Client: The target is a VapC family toxin of a type II toxin-antitoxin system, from a Spirochaetaceae bacterium: MVGRRPRLPDAPELRVGRGAVSLLLDTHAALWLVQGDSRLGNAARTRIERAPRSELFISDLLMLELAMLIKKGRVTVKAEPTAFLDRLARCFQVVPLDSTIAVRAMDLPLPDGDPFDRVFVATALGLDAELVTRDGAIRDSGLVTVVW

The starting design is a 73-residue minibinder: MSESDEVLEAALKEGREALEEGLDLELAIQFGNFEATHIWDNNVSNPDDKEGLEELKKKFKEKLKEIAKELEQ

A model of the two together, with the target as the first chain:
């Protein structure tokens, strides 16, 4: 029993602690990746490109945040939004919000963290994943390993 | 069929579907490149052959441009 990781109820059974590091992408990281946008950090791009698809994750709430940004005019995509979001989601393993993630997200000591950031950090912690984000507050919190 | 041909076919499938769903050519290329890269890194015998992957992406892009022109007709 020593050294075994406890199972999460709804987490994928894809991790066995063998040196592969799972990545969870935040909304801008996923957007910039699929658009080929240079604003995605170089280290993040290299890590994402080398990772197997089974180790690339997004929260299902990422699609809501991206839809909100498109509606508010903060992000422009040259596509019908539903078609774009469907295609984007197929690039990753999608993690649904559940009660464990929701409670963890609200308990995080993350000052000024909005609900999306809280869910992304909580989801990454449940997966034992690194979070791909440019957010300095998340990086400085030390709650999760950040890649950019 | 070669490993390279299988990767190319998978990328073309993704790119064609993106075009048929109404994404522009630039987005369709990016989604196909993403598919090609991940199949290459996980399924080919020598995934460290990055020059081979880049040559495949170039061939994919040229073929997808032809498909895009055909779909507009």
């Amino acid at each position: 029993m020593v050294g075994r990781r406890p199972r999460l109820p709804d987490a994928p059974e894809l991790r066995v602690g063998r040196g592969a590091v799972s990545l969870l992408l935040d909304t801008h990281a996923a957007l910039w990746l699929v658009q080929g946008d240079s604003r995605l950090g170089n280290a993040a791009r290299t890590r994402i490109e080398r990772a197997p698809r089974s180790e690339l994750f997004i929260s299902d709430l990422l699609m809501l945040e991206l839809a909100m940004l498109i509606k508010k005019g903060r992000v422009t995509v040259k596509a019908e939004p539903t078609a774009f979001l469907d295609r984007l989601a197929r690039c990753f393993q999608v993690v649904p919000l559940d009660s464990t993630i929701a409670v963890r997200a609200m308990d995080l000591p993350l000052p000024d963290g909005d609900p999306f950031d809280r869910v992304f950090v909580a989801t990454a912690l449940g997966l034992d994943a690194e979070l791909v984000t440019r957010d300095g507050a998340i990086r400085d919190s030390g709650l999760v390993t950040v890649v950019w | 069929m070669s490993e390279s041909d299988e990767v190319l076919e998978a990328a073309l499938k993704e790119g064609r579907e993106a075009l048929e769903e109404g994404l522009d050519l630039e987005l369709a290329i990016q989604f196909g490149n993403f598919e090609a890269t991940h199949i290459w890194d996980n399924n080919v015998s020598n995934p460290d052959d990055k020059e081979g992957l880049e040559e495949l992406k170039k061939k994919f892009k040229e073929k997808l441009k032809e498909i895009a022109k055909e779909l507009e007709q």

Where do they meet?

Consultant: The binder's second helix lies against the target's hydrophobic Leu33, Val34, Phe84, Leu88 and Cys91, contributing Phe31 and Phe34, and runs on toward the stretch from target Ile48 to Arg53. Its first helix offers Glu14, Glu17 and Glu21 to target Arg87. All the structures and changes in binding discussed here come from computation, not measurement.

Client: What does E35Y do?

Consultant: It underperforms the starting design in silico. Binder Glu35, in the second helix, forms a salt bridge with target Arg53. The mutant has no reliable pose, but losing that charge pairing is a plausible cause.

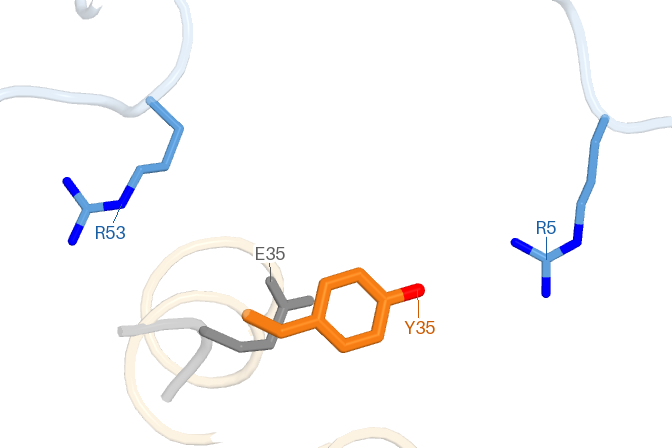
E35Y near target Arg5 and Arg53, with the old side chain gray, the new one orange and target residues blue. In every panel, a dashed line is a polar contact in that particular model; a bond that most other predictions lack is treated as absent in the text.

Client: And Q30M?

Consultant: The calculation strongly disfavors it. Gln30, also in the second helix, rests against target Gln35. Methionine is similar in size but lacks the polar amide, which may matter here, although the mutant's placement is too uncertain to tell.

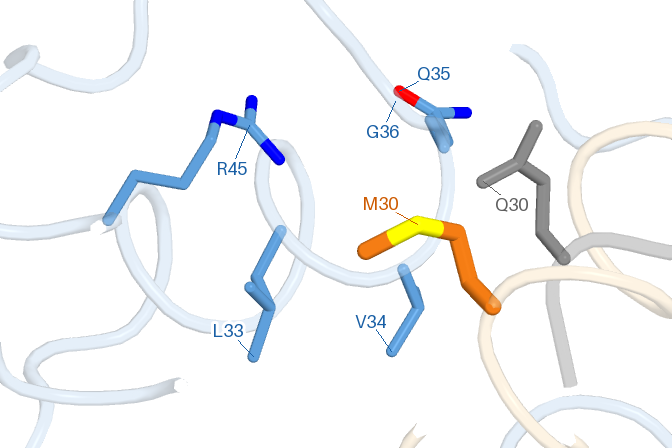
Q30M beside target Val34, Gln35 and Gly36.

Client: How about L23G?

Consultant: That mutant underperforms in silico. From the loop between the binder's helices, Leu23 packs against target Ala79, Ala83 and Arg87. No dependable complex emerges with glycine, which presumably gives up that packing and loosens the loop.

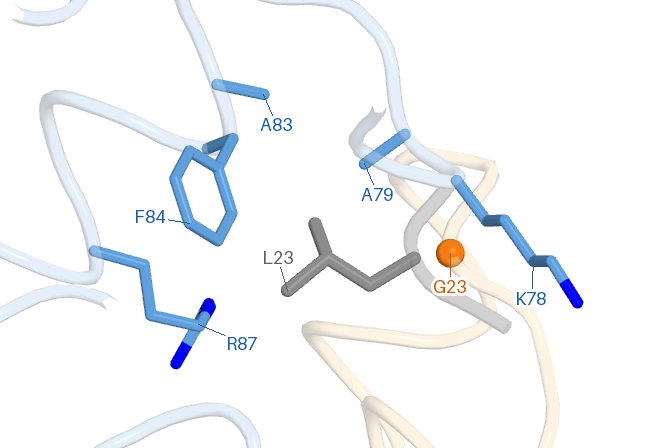
L23G with target Ala79, Ala83 and Arg87.

Client: What happens with E17Y?

Consultant: It underperforms by a wide margin in silico. Glu17, in the first helix, is salt-bridged to target Arg87. The mutant cannot be positioned with confidence, but a bulky neutral ring probably makes a poor substitute for that acid.

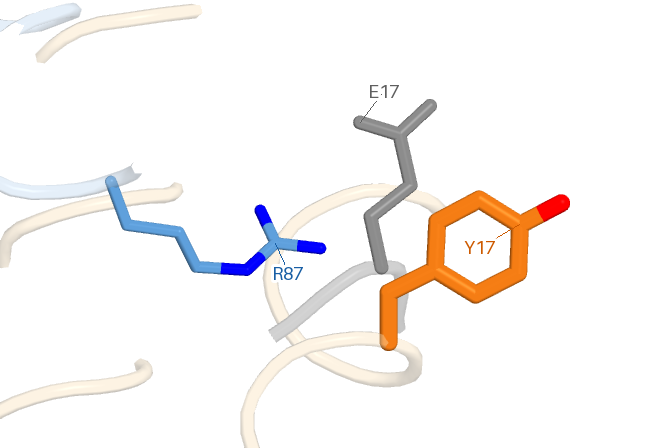
E17Y next to target Arg87.

Client: And its neighbor, with A18H?

Consultant: This is heavily disfavored by the calculation. Binder Ala18 only grazes target Arg87. Histidine might crowd the arginine and its acidic partners, though without a trustworthy pose that remains a guess.

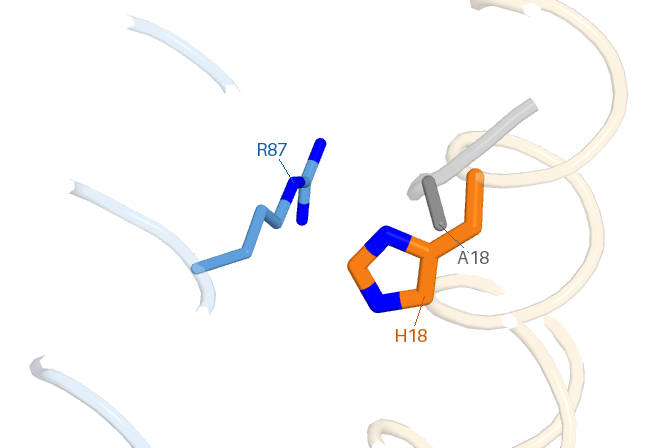
A18H near target Arg87.

Client: How does L27N fare?

Consultant: It underperforms the start in silico. Leu27, early in the second helix, sits against target Gln35 and Phe84. The mutant's pose is unresolved, but polar asparagine would be expected to cover an aromatic ring less well.

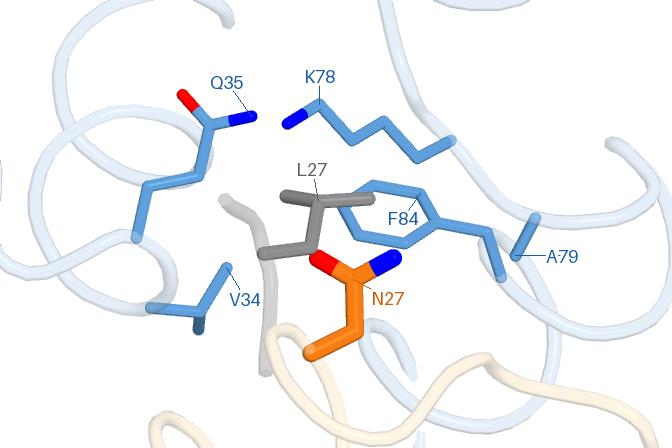
L27N with target Gln35 and Phe84.

Client: What about H38Q?

Consultant: It outperforms the start in silico and becomes the current lead. His38, in the second helix, hydrogen-bonds to the backbone of target Ile48 and Ala51 and packs against Arg53 and Leu56. Glutamine trades that packing for further backbone hydrogen bonds, to Glu49 and Arg53, so its flexible amide seems better matched to this exposed main chain. Elsewhere, binder Asp24 gains a backbone-to-backbone hydrogen bond with target Lys78.

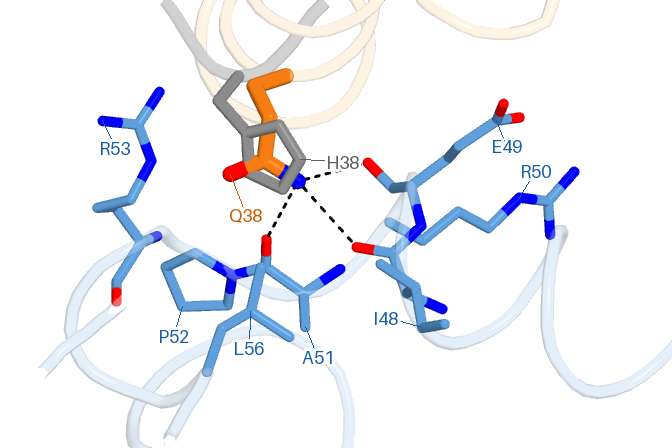
H38Q among target Ile48, Glu49, Ala51, Arg53 and Leu56.

Client: Suppose I39L is added to that?

Consultant: It comes out level with the current lead in silico and is not kept. Neither isoleucine nor leucine at this second-helix position makes lasting contact with the target.

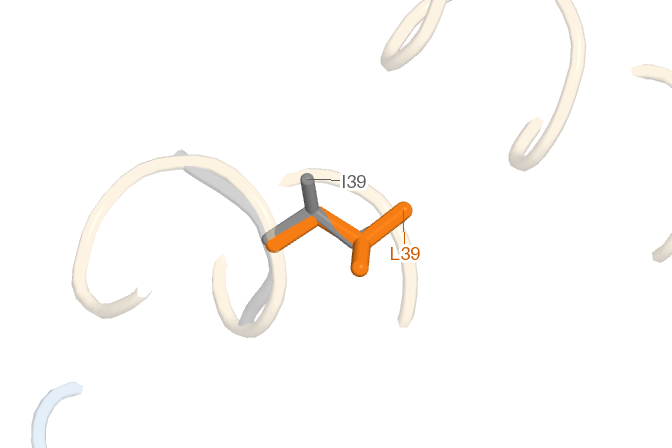
I39L, with no target residue close enough to be drawn.

Client: And D41Y?

Consultant: The calculation favors it strongly, making H38Q/D41Y the current lead. Asp41, farther along the second helix, hardly reaches target Glu49 and Arg50, whereas tyrosine packs against both. The ring likely supplies a broad surface for their long side chains, and the replacement also removes a negative charge near Glu49.

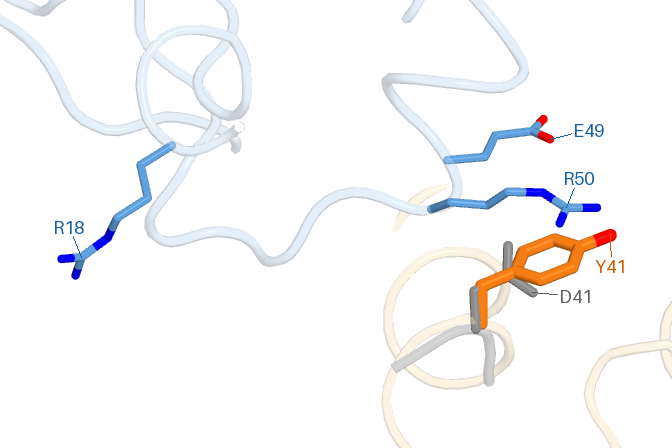
D41Y with target Glu49 and Arg50.

Client: What does L23E do to this lead?

Consultant: It underperforms in silico. Glutamate keeps leucine's contact with target Ala79 but loses Ala83 and Arg87. Binder Ala18 now packs on Arg87, but Asp24 and Leu27 lose their contacts with target Lys78, and Phe31 leaves target Phe84. Together with the glycine result, this suggests the loop needs hydrophobic bulk, even beside an arginine.

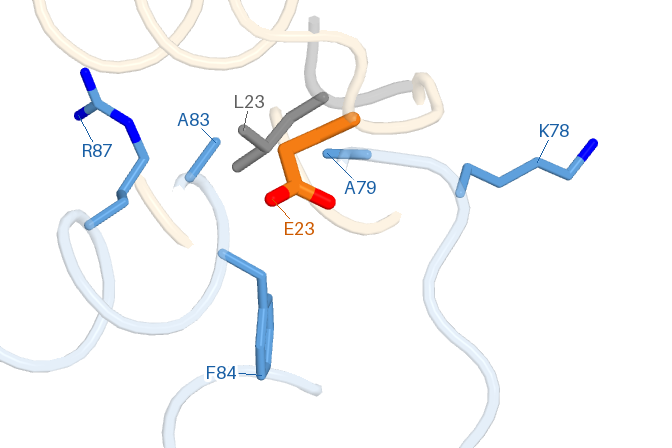
L23E with target Ala79, Ala83 and Arg87.

Client: And L27N on this background?

Consultant: Again the calculation disfavors it. Here Leu27 packs against target Lys78 and Phe84, and asparagine retains only Phe84. Binder Glu26 gains a salt bridge to Lys78, but that apparently cannot offset the lost packing and the loss of Asp24's backbone hydrogen bond.

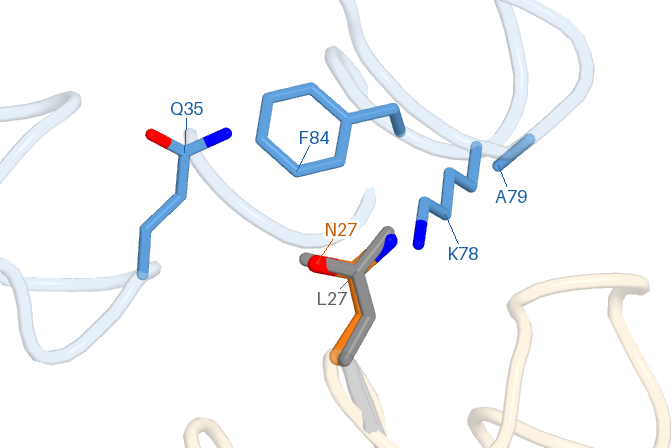
L27N near target Lys78 and Phe84.

Client: What about Q38I?

Consultant: It underperforms the current lead severely in silico. In the lead, Gln38 hydrogen-bonds to the backbone of target Ile48, Glu49 and Ala51. The mutant yields no credible pose, but isoleucine cannot make those bonds and would probably leave the backbone without a polar partner.

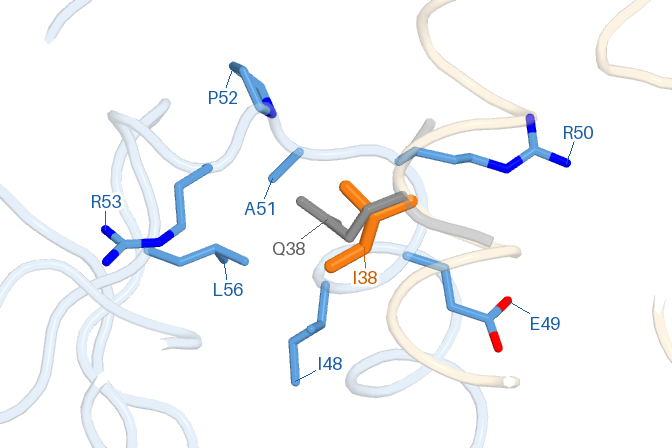
Q38I laid onto the earlier design's pose, with target Ile48, Glu49 and Ala51.

Client: How does Y41V compare?

Consultant: It is disfavored by the calculation. Valine still touches target Arg50 but misses Glu49. Binder Gln38 also loses its hydrogen bonds to Ile48 and Glu49, and Phe34 its packing on Ile48, although Glu14 gains a salt bridge to target Arg90. The larger ring may help seat this whole end of the helix.

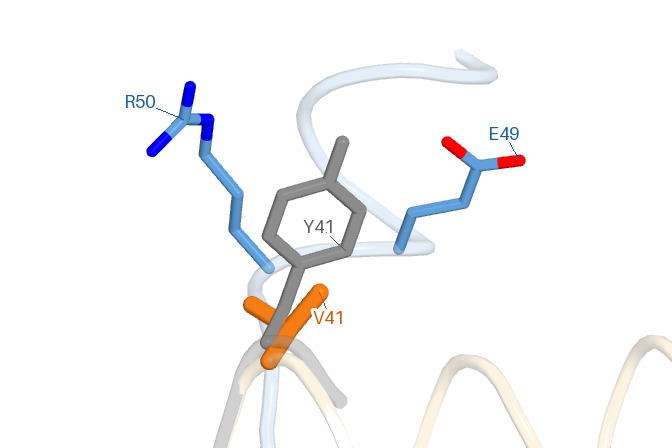
Y41V beside target Glu49 and Arg50.

Client: And Q38R?

Consultant: The calculation finds little difference, so Gln38 stays. Arginine gives up the backbone hydrogen bonds and packs against target Pro52 and Arg53, despite sharing Arg53's charge. The new packing may compensate, but the contacts don't fully explain the tie.

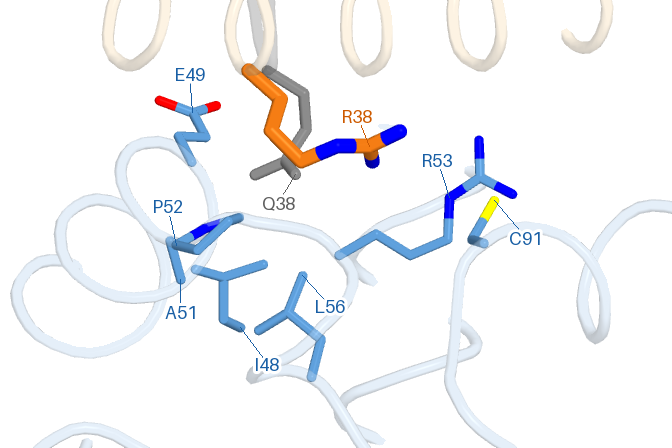
Q38R with target Ala51, Pro52 and Arg53.

Client: What does Q30V give?

Consultant: It underperforms badly in silico. In the current lead, Gln30 lies against target Gln35 and Gly36, while valine contacts Val34 and Gln35. A short, branched side chain may suit both this polar edge and the binder's helix less well.

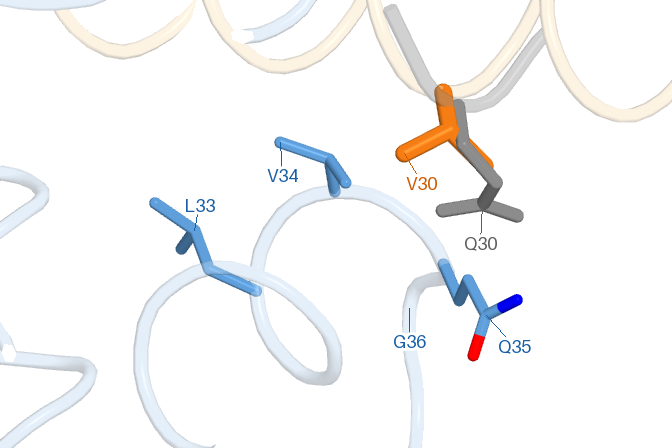
Q30V near target Val34, Gln35 and Gly36.

Client: And Q30I?

Consultant: This too is strongly disfavored by the calculation. Isoleucine likewise exchanges target Gly36 for Val34, while binder Asp24 loses its hydrogen bond to Lys78 and Phe31 its packing on Phe84. Since unbranched methionine also fares poorly, the missing amide is the likelier common cause, though glutamine shows no specific hydrogen bond to the target.

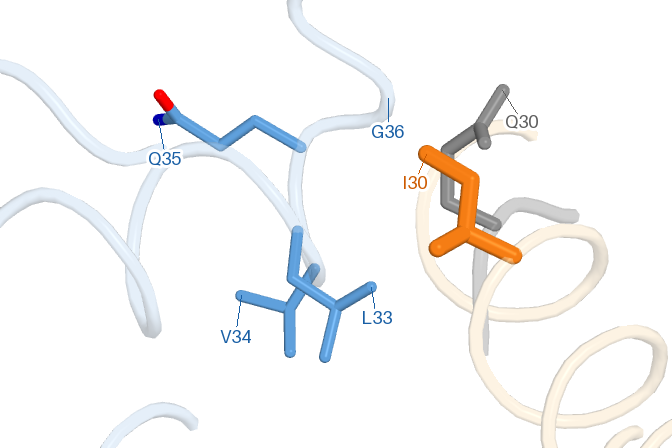
Q30I with target Val34, Gln35 and Gly36.

Client: What about A18D?

Consultant: It roughly matches the current lead in silico and is not carried forward. Where alanine merely brushes target Arg87, aspartate packs against it and forms a salt bridge. Binder Glu35 also pairs with Arg87, Glu14 turns to target Arg90, and Phe34 gains contact with target Glu49. But Glu14, Glu17 and Glu21 all lose their bridges to Arg87, so the arginine seems simply to change partners.

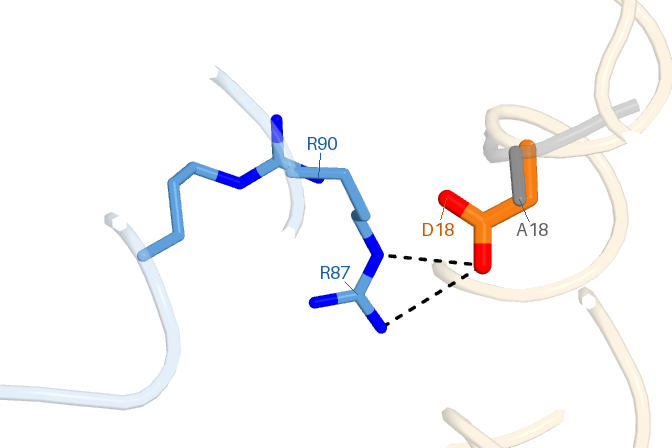
A18D near target Arg87 and Arg90.

Client: And L27M?

Consultant: The mutant underperforms the current lead in silico. Methionine keeps leucine's contact with target Phe84 but not with Lys78, and binder Asp24 loses both its packing and its backbone hydrogen bond there. As asparagine also loses Lys78, leucine's shape seems to matter as well as its hydrophobicity.

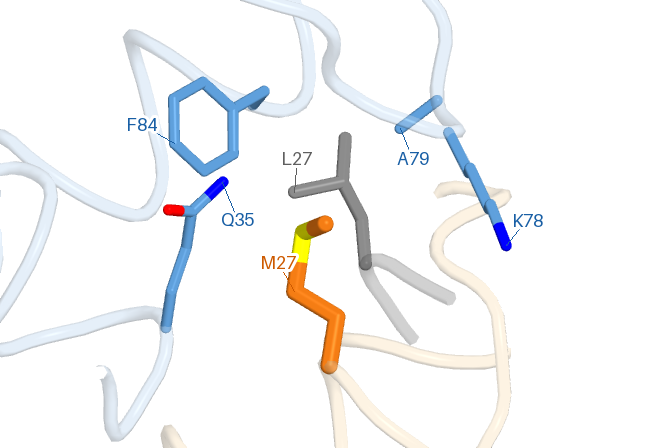
L27M with target Lys78 and Phe84.

Client: Which design is best overall?

Consultant: H38Q/D41Y, which far outperforms the start in silico and has a confidently predicted interface: MSESDEVLEAALKEGREALEEGLDLELAIQFGNFEATQIWYNNVSNPDDKEGLEELKKKFKEKLKEIAKELEQ

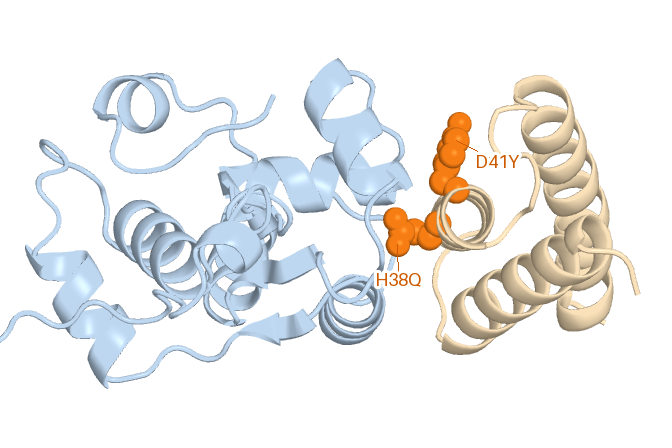
The final complex, target pale blue and binder pale orange, with the side chains changed by H38Q/D41Y as orange spheres.

Client: So what does this target want from a binder?

Consultant: The predictions favor a hydrophobic center with carefully matched edges. Binder Phe31 and Phe34 cover the patch around target Leu33, Val34, Phe84 and Cys91, though neither is tested by replacement. Beside them, leucine is preferred at binder position 23, against target Ala79, Ala83 and Arg87, and at 27, against Lys78 and Phe84.

At the other end, the calculation favors glutamine at 38, hydrogen-bonding to the backbone of target Ile48, Glu49 and Ala51, with arginine about as good. It also favors a large ring, tyrosine, at 41 over Glu49 and Arg50. Glutamine is preferred at 30, and glutamate over tyrosine at 17 and 35, which in the starting design pair with target Arg87 and Arg53. An extra acid at 18 brings no predicted gain.

The replacements to avoid, by these predictions, are hydrophobic residues at 30, isoleucine at 38, histidine at 18, a short side chain at 41, glycine or glutamate at 23, and asparagine or methionine at 27.